Reshaping a minibinder against a Tsi6 family immunity protein

The starting design is an 81-residue minibinder that lays two helices against its target, a Tsi6 family immunity protein from Vandammella animalimorsus. All structures and binding changes described here are computed predictions, not experimental observations.

Target sequence: MIIEDLLTAIAKAKEMTEFRLNVNRNYGVYIHAKEQLENMQDAVAGKISIDGLVIDIGIMAVKELEASDPEYADALSLAAYLFKQWFSRMS

Starting design: DNDFFYVFYQEYKEKVKNNGPLTPEELIIFIATMIKKFYRYQRRQLRFELKMAKKRGDGEEAEKAQEELRKLEEIMKALGV

Predicted complex (target, then binder):
């Protein structure tokens, strides 16, 4: 089921983001990723509307992280990909 | 992909803010870099599509994704990406 894979991917990406934020609290990429992952999780849980919700962490991962932190980039990209698939079903 | 273009447009604006207007040569390099990253982004999307199709046991979708990935990788090789 796509929803279970999505929730697992979000949780993994959030864990990796929190670890990195504990090391560098001021890096804007980590802050941005945390905010979007929380919005994704809240949207899946029905806590916020999906109207106008924009998720770009998959593109950000390719742009900023692919060379320096490929495992984190992959985790962010997978979560974004699965969210986009789930989002398209809700539209 | 509007989301991809928007992210790179913001990067362009930041470069101009920090360094002033781009020369024609700098702009060409920026666009070439953007195109390279766009193809890498598309490749990652297709790899995920293939992985999910295989996980679902959907052989037809897996074959389609694999062929599209092959075509994309041929283009990327030709472009030096």
């Amino acid at each position: 089921m796509i929803i279970e894979d999505l929730l697992t991917a979000i949780a993994k990406a959030k864990e990796m983001t929190e670890f990195r934020l504990n090391v560098n609290r001021n890096y804007g990429v980590y802050i941005h990723a945390k905010e979007q992952l929380e919005n994704m999780q809240d949207a899946v849980a029905g806590k916020i509307s999906i109207d106008g919700l924009v998720i770009d962490i998959g593109i950000m991962a390719v742009k900023e992280l692919e060379a320096s932190d490929p495992e984190y980039a992959d985790a962010l990209s997978l979560a974004a990909y699965l969210f986009k698939q789930w989002f398209s079903r809700m539209s | 992909d509007n989301d991809f273009f928007y992210v790179f447009y913001q990067e362009y604006k930041e470069k101009v803010k920090n360094n002033g207007p781009l020369t024609p040569e700098e702009l060409i390099i920026f666009i070439a870099t953007m195109i390279k990253k766009f193809y890498r982004y598309q490749r990652r999307q297709l790899r995920f599509e293939l992985k999910m199709a295989k996980k679902r046991g959907d052989g037809e979708e897996a074959e389609k994704a694999q062929e599209e990935l092959r075509k994309l990788e041929e283009i990327m090789k030709a472009l030096g990406v």

From the binder's first helix, Val7 rests against the target's Ile59 and Lys63, while Phe8 and Glu11 also meet Lys63. Along its second helix, Lys37 hydrogen-bonds to the backbone of that lysine, Tyr41 covers the target's Ile59 and Val62, and Arg44 pairs with the target's Glu66 and Asp74. Farther on, the binder's Phe48 and Met52 lie over the target stretch from Ser77 to Leu82. At the edges, the binder's Asp1 and Lys55 form salt bridges with the target's Lys84 and Asp5, respectively.

Every replacement is made in the binder. Each mutant is built from and compared with the baseline, the best design so far.

Problem: What does D1Y+D3W+V7S do at the binder's N-terminus and first helix?

Solution: The computed change is negligible, so the baseline stays. Tyr1 gives up the salt bridge to the target's Lys84. Trp3 reaches the target's Val54, where Asp3 only grazed Ile59, and Ser7 trades valine's nonpolar contacts for hydrogen bonds to the target's Lys63. Gains and losses may cancel.

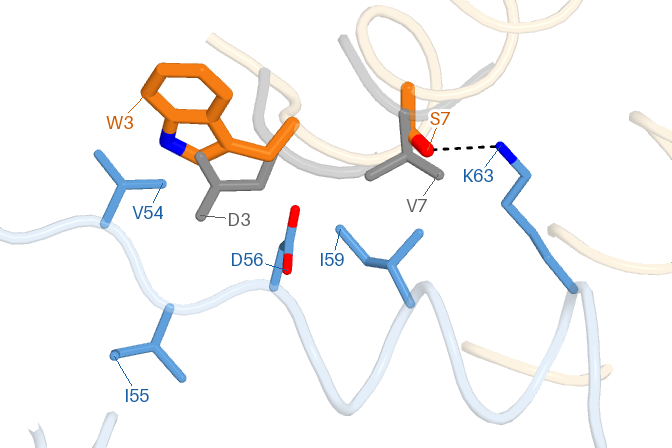
V7S and D3W near the target's Val54, Ile59 and Lys63, with old side chains in gray, new ones in orange and target residues in blue. In every panel, a dashed line is a polar contact in that particular model; only those that persist from model to model count as bonds in the text.

Problem: How does R44Y, an aromatic ring for a positive charge in the second helix, fare?

Solution: It is computed to be neutral and is not kept. Arginine's salt bridges to the target's Glu66 and Asp74 give way to a ring lying against Val62, Glu66, Asp74 and Ser77. The binder's Arg40 now pairs with Glu66, which may help compensate.

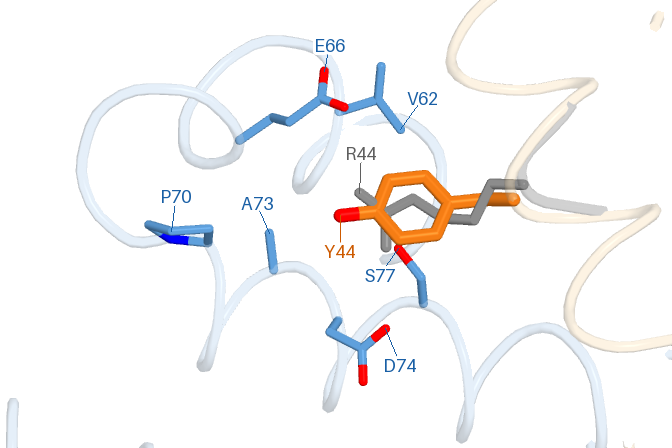
R44Y among the target's Val62, Glu66, Asp74 and Ser77.

Problem: One turn along that helix, what follows from F48R?

Solution: This replacement is computed to be unfavorable. Phe48 sits against the target's Ser77, Leu78 and Tyr81, but with arginine the binder has no reliably predicted position. A long, charged side chain probably suits this largely nonpolar patch poorly.

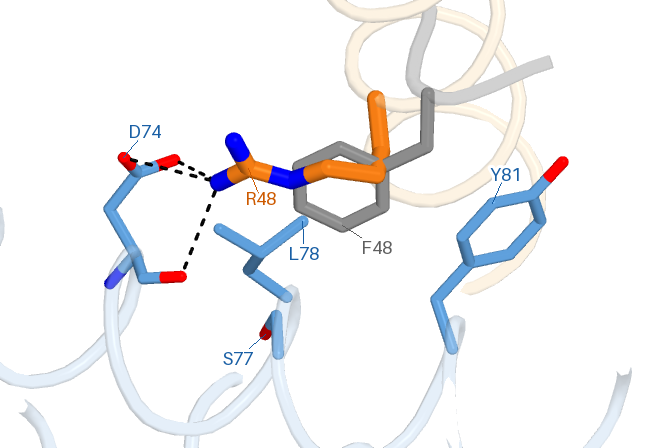
F48R with the target's Ser77, Leu78 and Tyr81.

Problem: Does K55R, exchanging one positive side chain for another late in the second helix, matter?

Solution: Predicted binding hardly moves, and lysine stays. Arg55 retains the salt bridge to the target's Asp5, though not lysine's additional close packing there. Either positive group appears to serve.

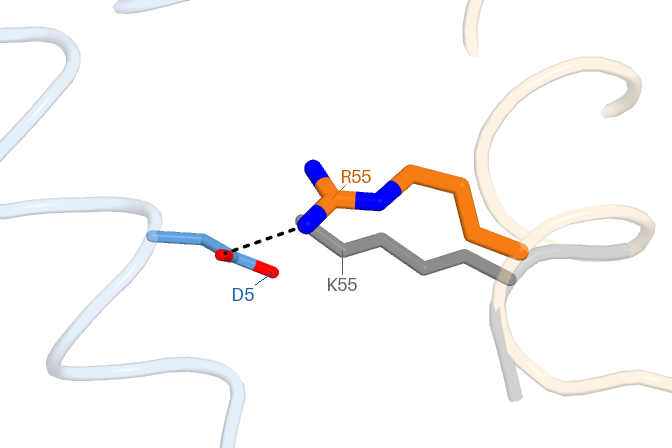
K55R beside the target's Asp5.

Problem: What happens when F4R puts a charge early in the first helix?

Solution: The computed effect is unfavorable. Phe4 only brushes the target's Ile59, yet the mutant cannot be placed on the target with confidence. So light a contact does not explain the result, although a charge beside isoleucine could be costly.

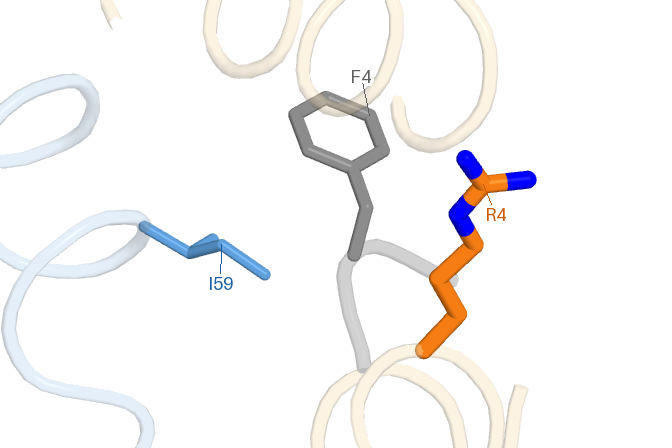
F4R near the target's Ile59.

Problem: How does the second helix respond to F48P?

Solution: Proline is computed to be unfavorable. The ring that met the target's Ser77, Leu78 and Tyr81 is gone, and the binding arrangement becomes uncertain. Proline also lacks the backbone NH that a helix uses for hydrogen bonding, so it may distort the binder itself.

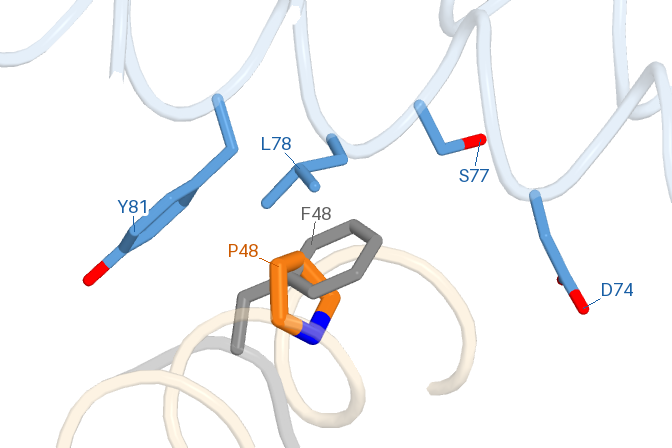
F48P with the target's Ser77, Leu78 and Tyr81.

Problem: What comes of N2A+F8V+E49A, which shortens side chains in both helices?

Solution: The combination is computed to be unfavorable, and no dependable complex emerges. In the baseline, Asn2 has no lasting contact with the target, Phe8 leans on its Lys63, and Glu49 skims its Tyr81. Losing the Phe8 ring is a plausible cause, but the three effects cannot be separated.

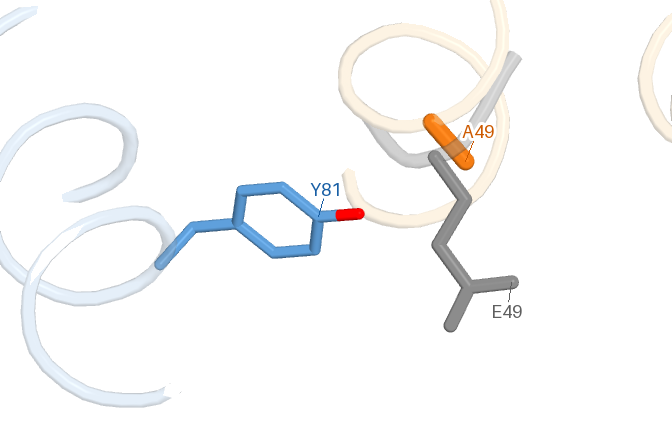
E49A next to the target's Tyr81.

Problem: What is the effect of K37V, a short, branched side chain in the second helix?

Solution: It is computed to be strongly favorable and becomes the baseline. Lysine's hydrogen bond to the backbone of the target's Lys63 is replaced by valine nestling against that residue. Removing a positive charge beside another lysine, while offering a nonpolar surface to its hydrocarbon stem, may explain the gain.

Other contacts shift too. The binder's Tyr6 and Tyr41 pick up the target's Val54 and Gly58, respectively, while Val7 leaves Lys63 and Met52 leaves Leu82. The Gly58 contact also appears in neutral mutants, so it is unlikely to be the main reason.

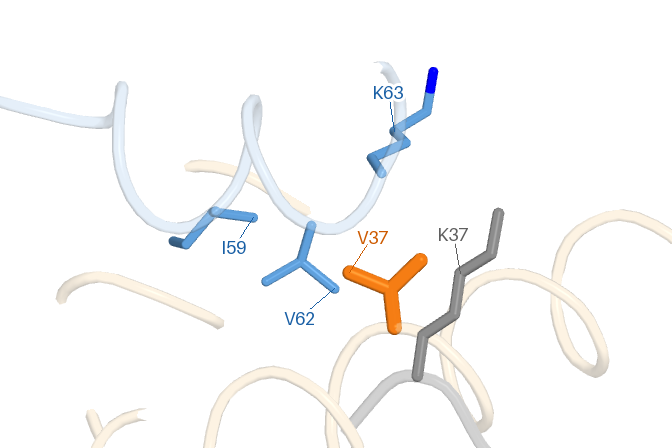
K37V beside the target's Ile59, Val62 and Lys63.

Problem: With Val37 in place, how does R40W+Y41F+K55Y perform along the second helix?

Solution: This mutant is computed to be unfavorable. Trp40 lies against the target's Val62 and Glu66, which Arg40 scarcely reached, and Phe41 keeps tyrosine's contacts with Gly58, Ile59 and Val62. However, Tyr55 loses the salt bridge to the target's Asp5, and the binder's Tyr6 slips off Val54. Those losses may outweigh the added packing.

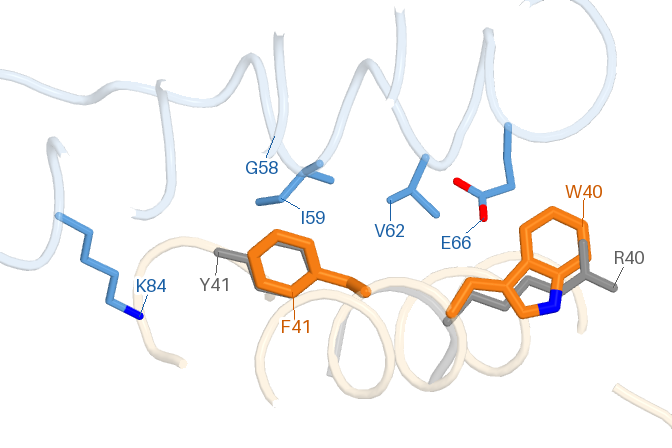
Y41F and R40W with the target's Gly58, Ile59, Val62 and Glu66.

Problem: What does R44Y do on the Val37 baseline?

Solution: Once more it is computed to be neutral, and the baseline stands. Tyrosine again spreads over the target's Val62, Glu66, Asp74 and Ser77 at the expense of arginine's salt bridges. Broad packing and charge pairing seem to be worth about the same here.

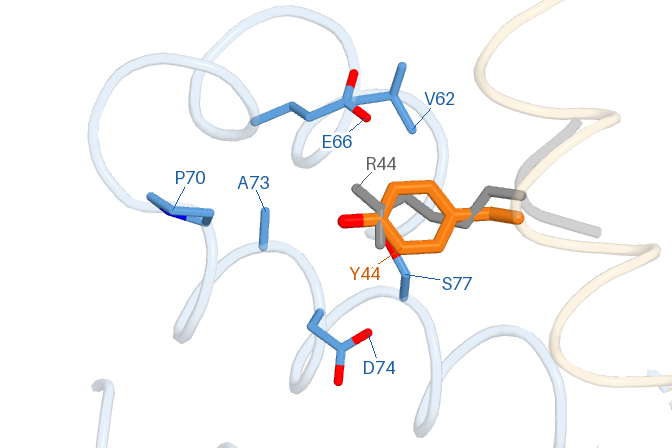
R44Y against the target's Val62, Glu66, Asp74 and Ser77.

Problem: What about R43V, at the neighboring position?

Solution: The replacement is computed to be unfavorable. In this baseline Arg43 forms a salt bridge with the target's Glu66, whereas valine makes no persistent contact. The position probably needs reach and positive charge, and valine's modest helix propensity may add to the cost.

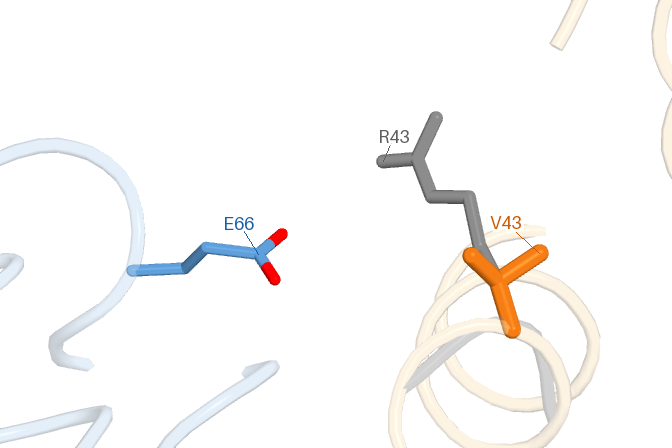
R43V near the target's Glu66.

Problem: What does Y6T, a smaller side chain in the first helix, change?

Solution: The computed outcome is essentially unchanged, and tyrosine stays. Thr6 loses the ring's contact with the target's Val54, suggesting that this contact contributes little. It therefore looks a weak explanation for either the gain with K37V or the decline with R40W+Y41F+K55Y.

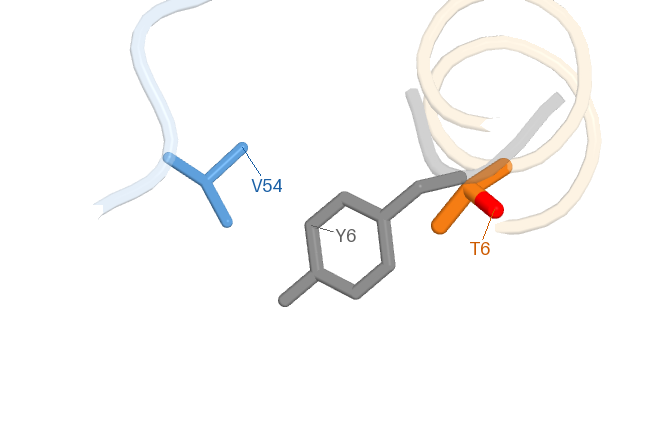
Y6T near the target's Val54.

Problem: How does R40H+R44Y+F48H, spanning successive turns of the second helix, fare?

Solution: Together they are computed to be favorable, and all three enter the baseline. His40 sits against the target's Glu66 and hydrogen-bonds to it, where arginine made only glancing contact. Tyr44 again exchanges salt bridges for broad packing. His48 preserves phenylalanine's contacts with the target's Ser77, Leu78 and Tyr81 while adding hydrogen bonds to Ser77 and the Leu78 backbone. The binder's Met52 also settles against the target's Asp5 and Leu82.

Histidine offers a flat ring with polar nitrogens, a plausible match for these mixed surfaces. Since R44Y alone is neutral, the gain probably involves one or both histidines, perhaps in concert with the tyrosine.

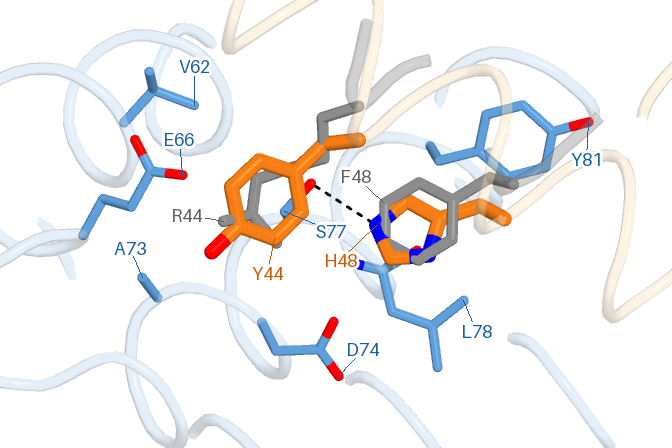
R44Y and F48H with the target's Val62, Glu66, Asp74, Ser77, Leu78 and Tyr81.

Problem: What does D1W do to this baseline at the N-terminus?

Solution: Tryptophan is computed to be unfavorable. Asp1 now only grazes the target's Lys84, and Trp1 finds no stable partner. The contacts offer little explanation, especially as the earlier mutant containing Tyr1 was neutral.

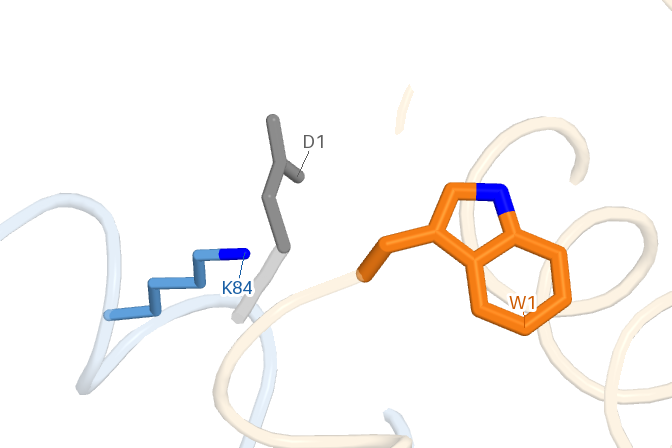
D1W near the target's Lys84.

Problem: What results from F4M+F8L+H48F, which alters the first helix and restores the original residue at position 48?

Solution: The set is computed to be unfavorable. Met4 maintains the contact Phe4 now makes with the target's Ile59, but Leu8 loses phenylalanine's hold on Lys63. Phe48 covers the same patch as histidine without its hydrogen bonds, and the binder's Met52 leaves the target's Asp5. This fits useful roles for Phe8 and His48 without isolating either.

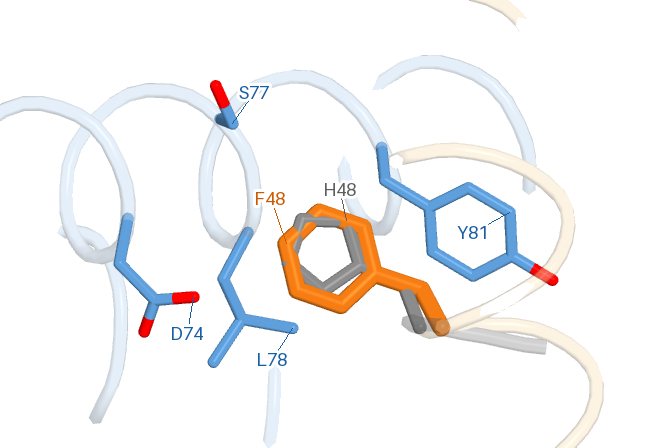
H48F with the target's Ser77, Leu78 and Tyr81.

Problem: How does Y41V+Y44D+Q45E play out in the middle of the second helix?

Solution: Its computed effect is unfavorable. Val41 keeps the target's Ile59 and Val62 but loses Gly58. Asp44 abandons tyrosine's broad contact and places a negative charge near the target's Glu66, while the binder's His40 shifts its packing from Glu66 to Val62. Glu45 presses on the target's Tyr81, which glutamine hardly reached, and pairs with Lys84. Repulsion and lost aromatic surface probably outweigh these additions.

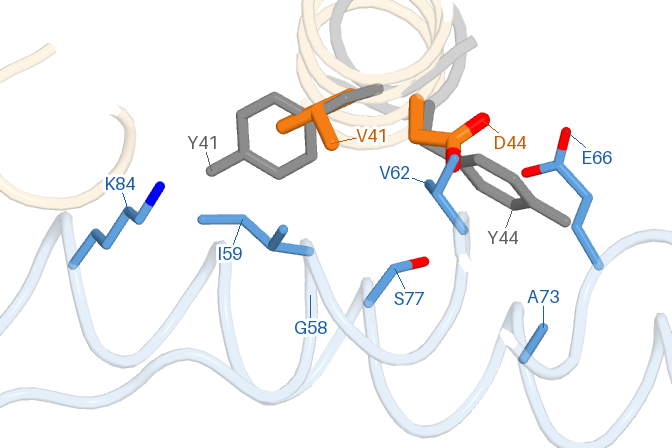
Y44D and Y41V with the target's Gly58, Ile59, Val62, Glu66 and Ser77.

Problem: Does E11D, shortening an acidic side chain in the first helix, make a difference?

Solution: It is computed to be neutral, so glutamate remains. Aspartate preserves both the close contact and the salt bridge with the target's Lys63, suggesting that either length works.

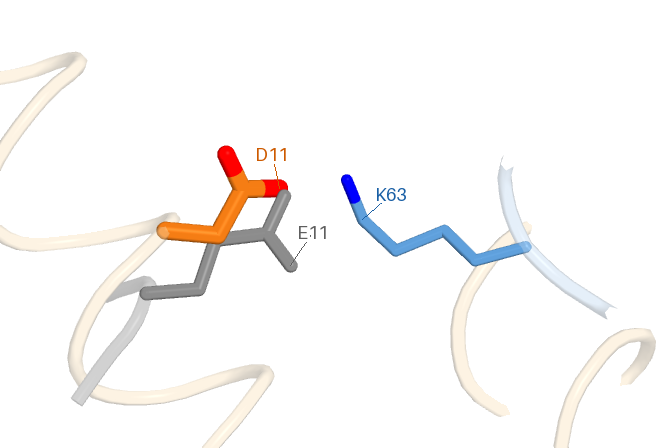
E11D beside the target's Lys63.

The best design overall is K37V+R40H+R44Y+F48H. It is computed to be far more favorable than the start, and its interface is predicted with confidence.

Final design: DNDFFYVFYQEYKEKVKNNGPLTPEELIIFIATMIKVFYHYQRYQLRHELKMAKKRGDGEEAEKAQEELRKLEEIMKALGV

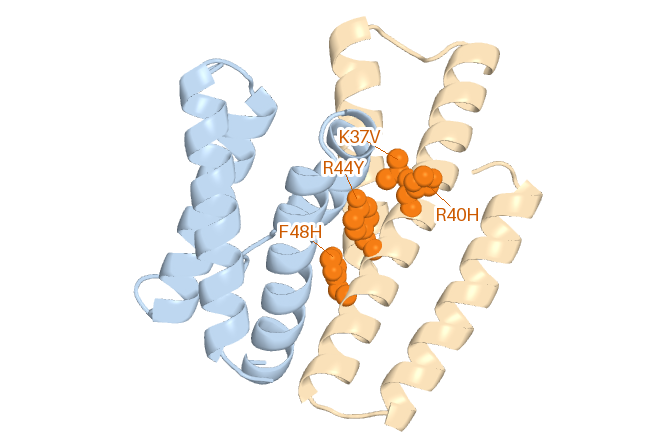
The final complex, with the target in pale blue, the binder in pale orange and side chains that differ from the start as orange spheres.

The predictions favor a nonpolar face toward the target's Ile59, Val62 and Lys63. Valine in place of lysine at binder position 37 gives the largest computed gain. Around it, they support retaining Phe4, Phe8 and Tyr41, although the evidence for the last two comes from combined replacements. Either acidic residue at binder position 11 can pair with Lys63.

Toward the target's Glu66 and Asp74, the predictions favor Arg43, with tyrosine or arginine at binder position 44. Binder position 48 suits a flat ring against the target's Ser77, Leu78 and Tyr81, and the best combination uses hydrogen-bonding histidines both there and at position 40. At the edge, the binder's Met52 meets the target's Leu82, and lysine or arginine at position 55 pairs with Asp5.

The binder changes to avoid, on these predictions, are arginine at position 4, arginine or proline at 48, valine at 43, tryptophan at 1, and probably a negative charge at 44 facing the target's Glu66.